The target is a bacterial DUF5069 domain-containing protein.

Target sequence: MKNVGLRSPSEQVGGFVYFGRMVDQMRAHASGQLPPDYQANLGKGLDELCVNFLGVSYNLVVQYVSEGLSDEAILQSCFGMGHRPSEAEIYNLHVERIHA

Starting minibinder: SLVKKLIKLRKQYQKLRKKAKRLRKAGDKPGAKKVYKKMMKVIVKIEKTQDELMDKLYASGSDSDEVDEDAKEIFLMAQFDAVMMKKLKKLME

Every structure and every effect on binding described here comes from computation, not experiment.

Problem: What happens when the binder takes F75L, in its third helix?

Solution: Predicted binding is much weaker. F75 rests against target Y18, L49, C50 and F53, a largely hydrophobic patch. Leucine keeps most of these neighbors and picks up target L46, but loses F53. The aromatic ring probably spans this patch in a way the smaller side chain cannot, and the starting design remains the parent sequence.

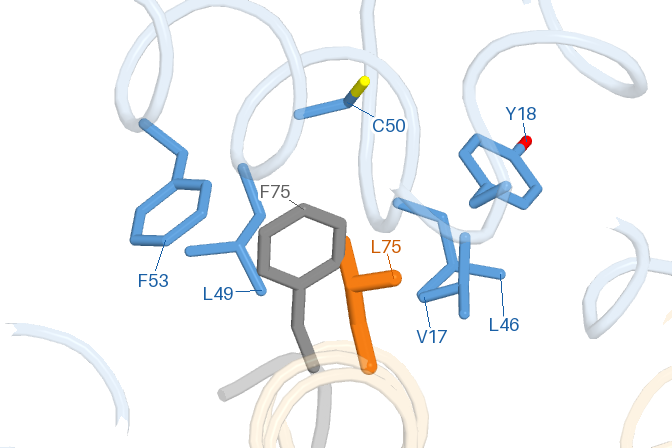
F75L near target Y18, L46, L49, C50 and F53, with the old side chain in gray, the new one in orange and target residues in blue. Each close-up shows one of several predicted models, with close polar atoms joined by dashes; a bond that most other predictions lack is treated as absent in the text.

Problem: How do A71R, F75N and A82P, all in helix 3, fare together?

Solution: They are predicted to be strongly deleterious, and the variant has no reliable binding pose. Both alanines only graze the target, while F75 is well seated. Asparagine is a polar substitute at a hydrophobic site, and proline tends to disrupt helices. Either could be responsible, as could the arginine, but this step cannot separate them.

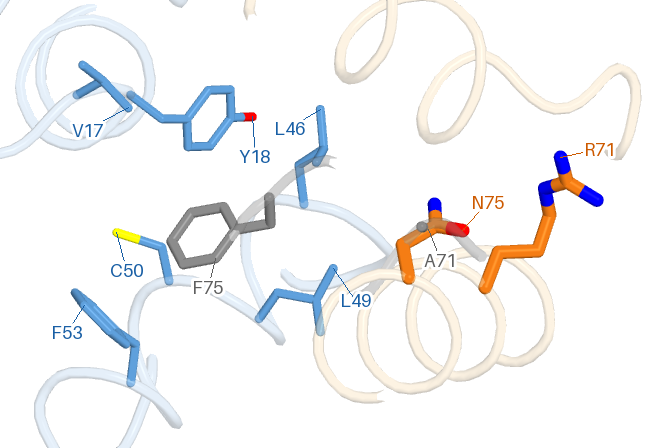
F75N and A71R laid onto the parent's pose, near target Y18, L46, L49 and F53.

Problem: What is the effect of A71N, L76H and A78K, also in helix 3?

Solution: The variant scores far below the parent sequence. Binder L76 lies against target F53 and L93 and hydrogen-bonds to H94 through its backbone, whereas histidine touches only R97. N71 reaches target L46, and K78 meets P9 and hydrogen-bonds to S10, but binder D51 loses its bond to the S10 backbone. Lost hydrophobic packing and crowding by the lysine are both plausible causes.

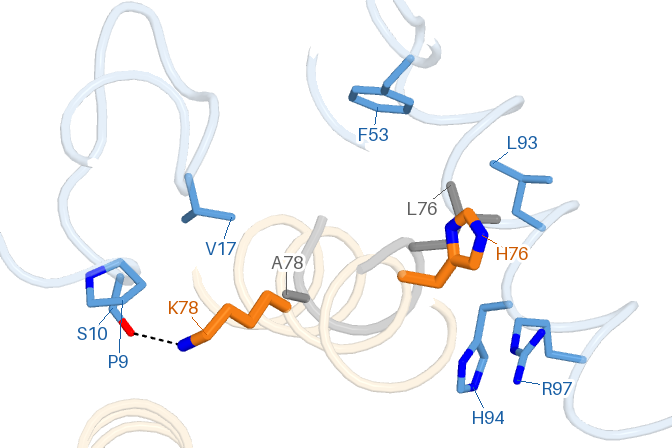
L76H and A78K with target P9, S10, F53, L93, H94 and R97.

Problem: What about R10V and Q14L in helix 1, with A78V in helix 3?

Solution: This combination is predicted to bind far worse, and it cannot be placed on the target with any confidence. Binder R10 only brushes target H94 and I98, Q14 has no lasting contact, and A78 just reaches target V17. These faint contacts do not explain the result. Both unfavorable variants at position 78 enlarge it, so space there may be tight, though neither tests it alone.

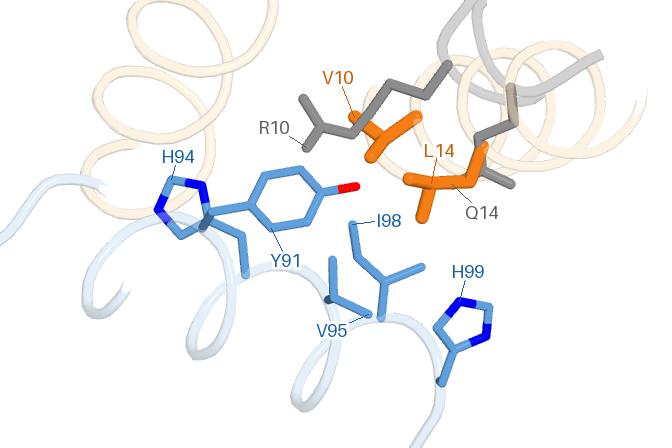
R10V and Q14L near target Y91, H94 and I98.

Problem: How does the binder respond to D55E in helix 2, with M85K and K86R in helix 3?

Solution: Predicted binding is stronger, and this variant becomes the parent sequence. E55 keeps aspartate's contact with target P9 and its salt bridge to R21, using a longer side chain. K85 comes just within reach of target Q12. R86 trades lysine's salt bridge to target E87 for packing against G15 and a hydrogen bond to its backbone. The gain belongs to the set, since no mutation is tested singly.

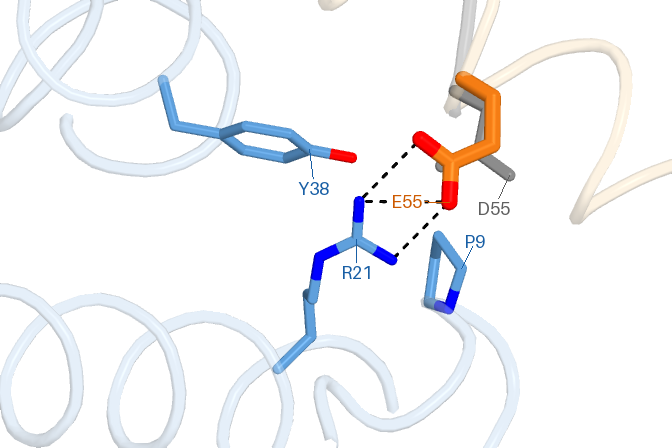
D55E beside target P9, R21 and Y38.

Problem: Does K18R, in the binder's first helix, make a difference?

Solution: It is predicted to be neutral. Neither side chain makes a lasting contact with the target, and the positive charge is preserved. The parent sequence keeps its lysine.

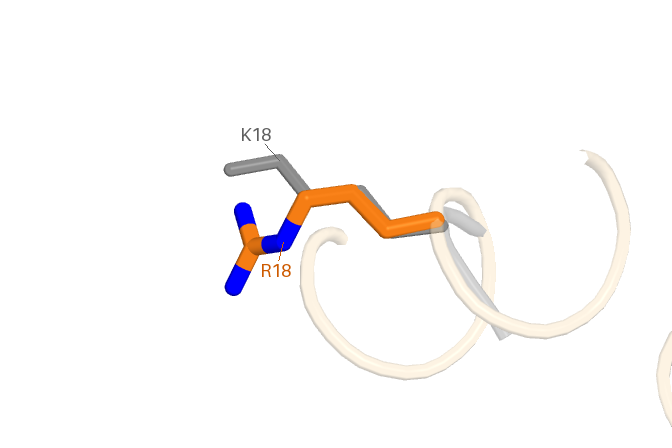
K18R, with no target residue near enough to draw.

Problem: What follows from D65Q in a loop, with F75L and A82N in helix 3?

Solution: The mutations are predicted to be highly deleterious, and no dependable pose emerges. In the parent sequence, D65 has no steady partner, F75 meets target L49, C50 and F53, and A82 sits against target Q12. F75L is a likely contributor given its earlier result alone, although the larger residue at 82 may also interfere.

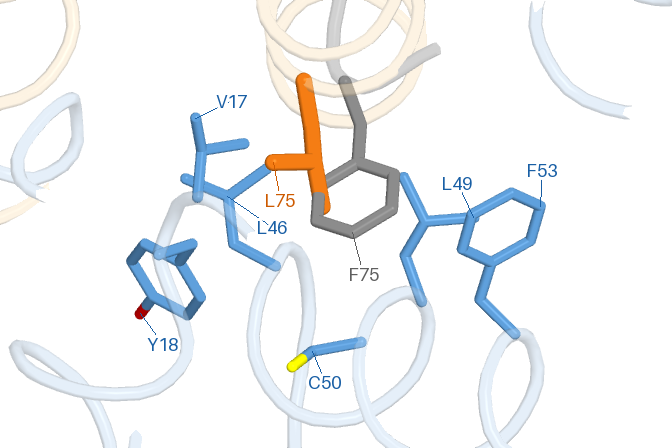
F75L near target Y18, L46, L49, C50 and F53.

Problem: What does A59L do in helix 2?

Solution: This mutation is predicted to be beneficial and is carried forward. Alanine makes no steady contact, while leucine reaches target D37 and Y38. Nearby, binder E55 leaves target P9 to pack against Y38 and hydrogen-bond with it, and binder Y58 gains a bond to the backbone of target L42. The larger hydrophobic side chain appears to extend the interface over the tyrosine.

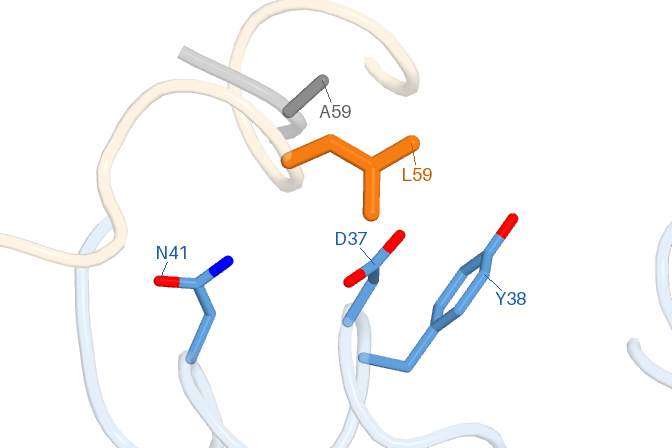
A59L beside target D37, Y38 and N41.

Problem: How do R17F and K18R in helix 1 combine with L88F in helix 3?

Solution: The variant scores below the parent sequence. None of these positions holds a contact with the target before or after. Elsewhere, binder V67 loses target E48 and L49, and F75 loses target Y18, while binder R10 gains a hydrogen bond to H94. Since K18R alone was neutral, the phenylalanines may be shifting the binder's helices, but the contacts offer no direct explanation.

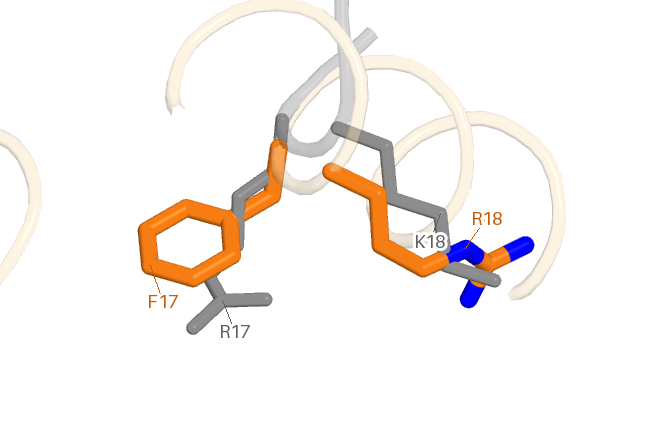
R17F and K18R, with no target residue in drawing range.

Problem: What does F75L do by itself in the current parent sequence?

Solution: It is predicted to bind worse. Here F75 covers target Y18, L46, L49, C50 and F53, and leucine holds on to L49 alone. Binder F80 also loses target I90, and small gains by Y58 and Q79 evidently do not compensate. Both single F75L variants lose target F53, which suggests that the ring's reach matters as well as its hydrophobicity.

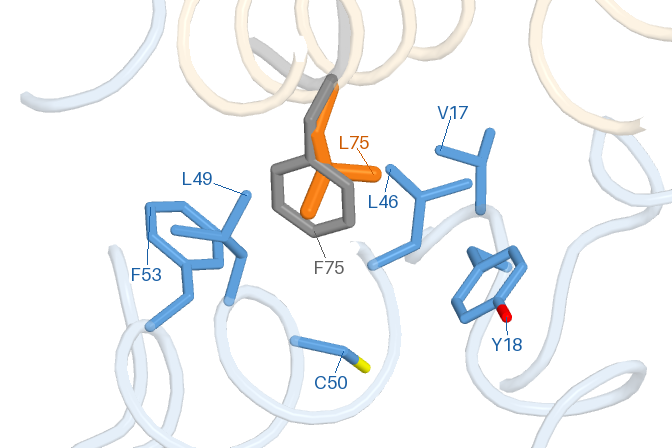
F75L in the current parent, with target Y18, L46, L49, C50 and F53.

Problem: What comes of Y58R in helix 2, with E69K and Q79N in helix 3?

Solution: Predicted binding is weaker. R58 forms a salt bridge with target D37 and still meets Y38, but gives up tyrosine's packing on Q25 and N41 and brings a positive charge close to target R21. Reversing the charge at 69 removes a salt bridge to target R97. The shorter N79 keeps target F53 but loses I90 and the hydrogen bond to the V17 backbone. Any of these could contribute.

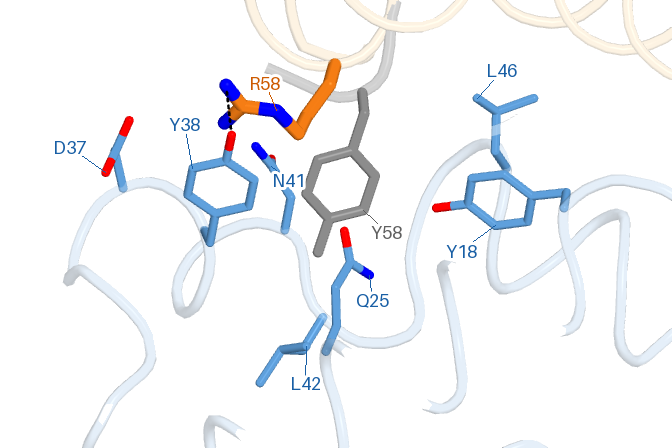
Y58R among target Q25, D37, Y38, N41 and L42.

Problem: Does T49L, in the binder's second helix, change anything?

Solution: The variant scores about level with the parent sequence and is not kept. Neither threonine nor leucine engages the target from this position. Binder L57 gains a contact with target L46, with no clear effect on the prediction.

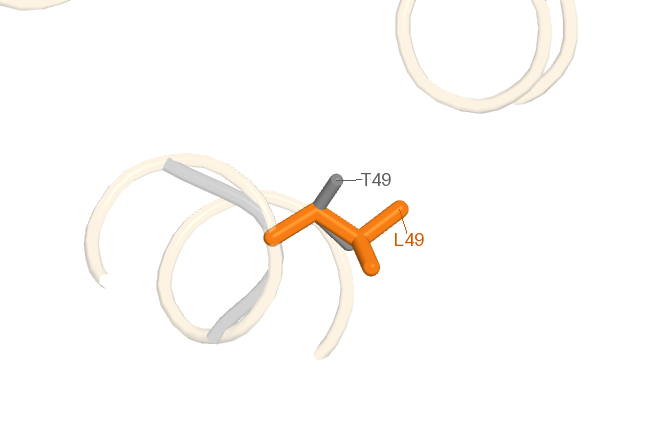
T49L, with no target residue close enough to show.

Problem: What is the effect of K90R, late in helix 3?

Solution: Predicted binding is essentially unchanged, so lysine stays. Arginine only skims target E87, too lightly for the opposite charges to form a steady salt bridge. Binder V67 also loses target E48 and L49 at no evident cost.

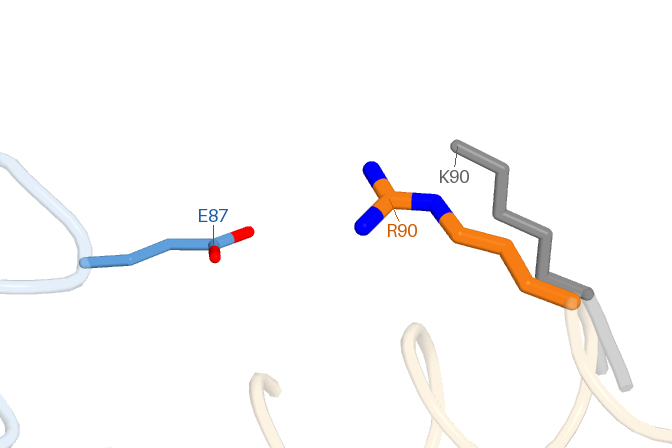
K90R near target E87.

Problem: How do the loop mutations S62G, V67I and E93Q fare?

Solution: Together they are predicted to be neutral, and the parent sequence stands. Glycine drops serine's glancing contact with target N41 and K44, and I67 loses valine's packing on target E48 and L49. Binder position 93 stays clear of the target. As in the previous step, the V67 contacts look dispensable.

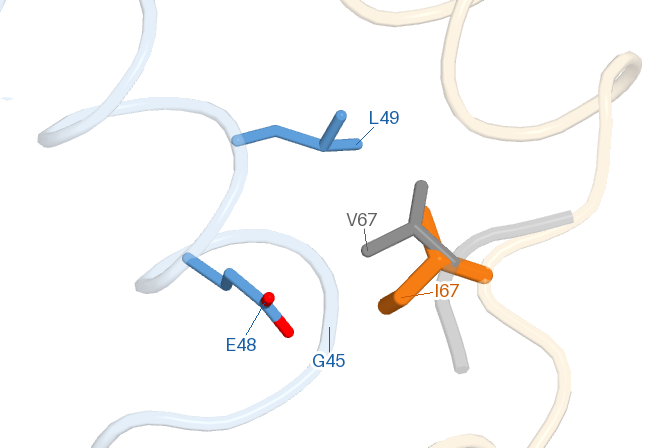
V67I near target G45, E48 and L49.

Problem: What happens with D51N in helix 2, plus Q79V and R86L in helix 3?

Solution: The set is predicted to be deleterious. N51 preserves aspartate's packing on target P9 and its hydrogen bonding to S10. V79 still meets target F53 and I90, but its side chain cannot hydrogen-bond to the V17 backbone. Binder R86, which in this parent sequence pairs with target E87, loses that salt bridge on becoming leucine. These lost polar interactions are the likelier causes, though neither is isolated.

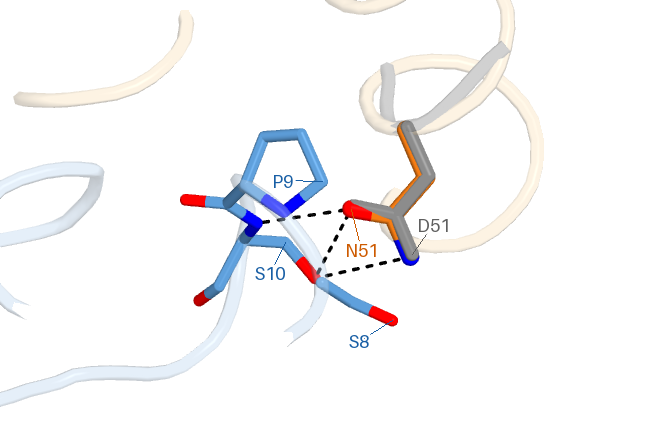
D51N beside target S8, P9 and S10.

Problem: How does L59F, in helix 2, compare?

Solution: It is predicted to bind about as well, and leucine is retained. Phenylalanine lies against the same target D37 and Y38. Binder E55 returns from Y38 to target P9, and Y58 loses its bond to the L42 backbone. The earlier benefit of A59L therefore probably comes more from covering D37 and Y38 than from those neighboring hydrogen bonds.

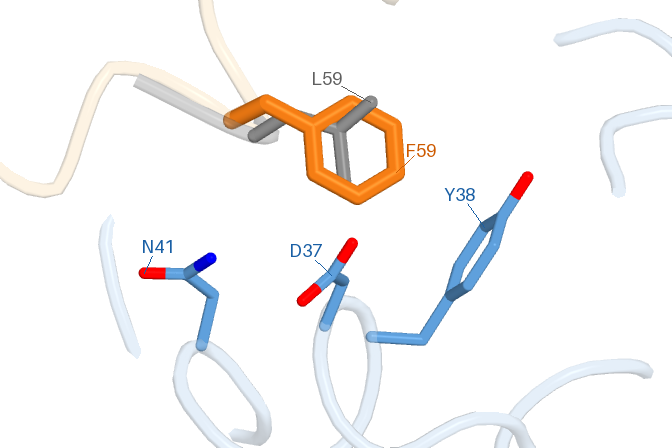
L59F beside target D37, Y38 and N41.

Problem: What do Y58N in helix 2, V67P in the following loop and A82S in helix 3 do?

Solution: This variant scores below the parent sequence. N58 hydrogen-bonds to target Y18 and Q25, but loses tyrosine's packing on Q25, Y38 and N41 and its bonds to the Y38 and L42 backbones. P67 leaves the target, and S82 only grazes target Q12, G15 and V17. Losing the ring at 58 is a plausible cause, although proline could also reshape the loop.

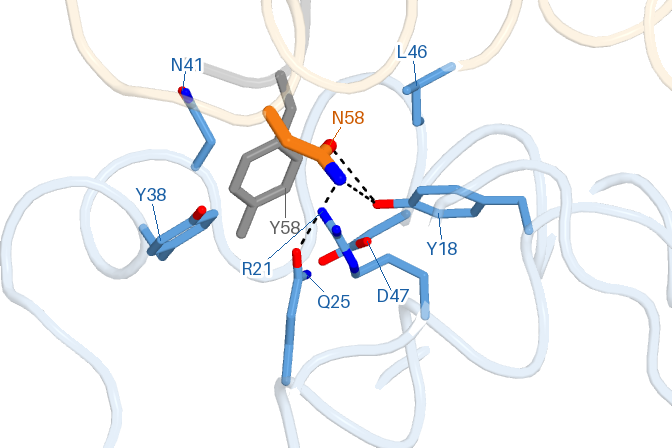
Y58N among target Y18, Q25, Y38 and N41.

Problem: What does F80S do in helix 3?

Solution: The mutation is predicted to be neutral and is not adopted. F80 lies across target I90, Y91 and H94, while serine touches only H94. The contacts do not explain why this loss is tolerated, but it shows that an aromatic residue at the interface need not be essential to the prediction.

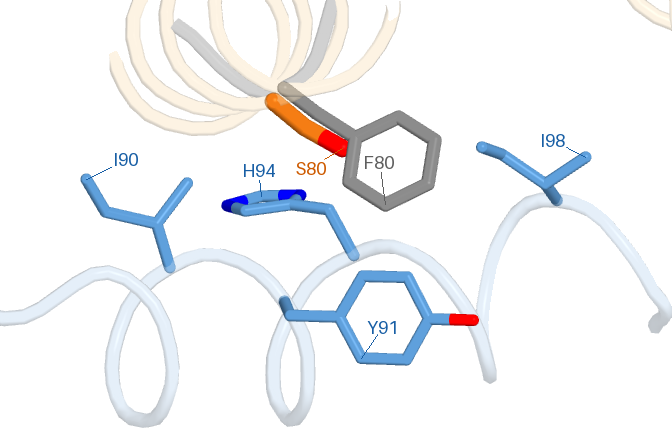
F80S near target I90, Y91, H94 and I98.

The best design carries D55E, A59L, M85K and K86R. It is predicted to bind better than the starting minibinder, with a confidently modelled interface.

Final sequence: SLVKKLIKLRKQYQKLRKKAKRLRKAGDKPGAKKVYKKMMKVIVKIEKTQDELMEKLYLSGSDSDEVDEDAKEIFLMAQFDAVMKRKLKKLME

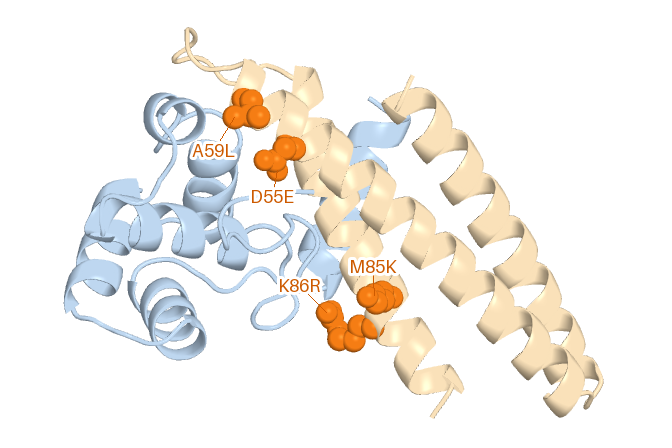
The final complex, with the target in pale blue, the binder in pale orange and the side chains that differ from the start as orange spheres.

The predictions favor a binder that meets this target with helices 2 and 3. The clearest preferences, each tested alone, are phenylalanine at binder position 75, against target Y18, L46, L49, C50 and F53, and a large hydrophobic residue at 59, leucine or phenylalanine, over target D37 and Y38.

Evidence from combined mutations also favors tyrosine at 58 against target Q25, Y38 and N41, leucine at 76 against F53 and L93, and glutamine at 79 to reach the V17 backbone. The favored charges complement the target's: glutamate at binder 55 for R21, glutamate at 69 for R97, and arginine at 86 for E87. Binder E73 also pairs with R97 but is never varied, and either aspartate or asparagine at 51 can hydrogen-bond to target S10.

The predictions argue against shrinking F75 and, less directly, against replacing Y58, shortening Q79, enlarging A78 or A82, putting proline in helix 3, or placing positive charge near target R21 or R97. Binder V67 and F80 appear more tolerant, and single changes at positions clear of the interface bring no predicted gain.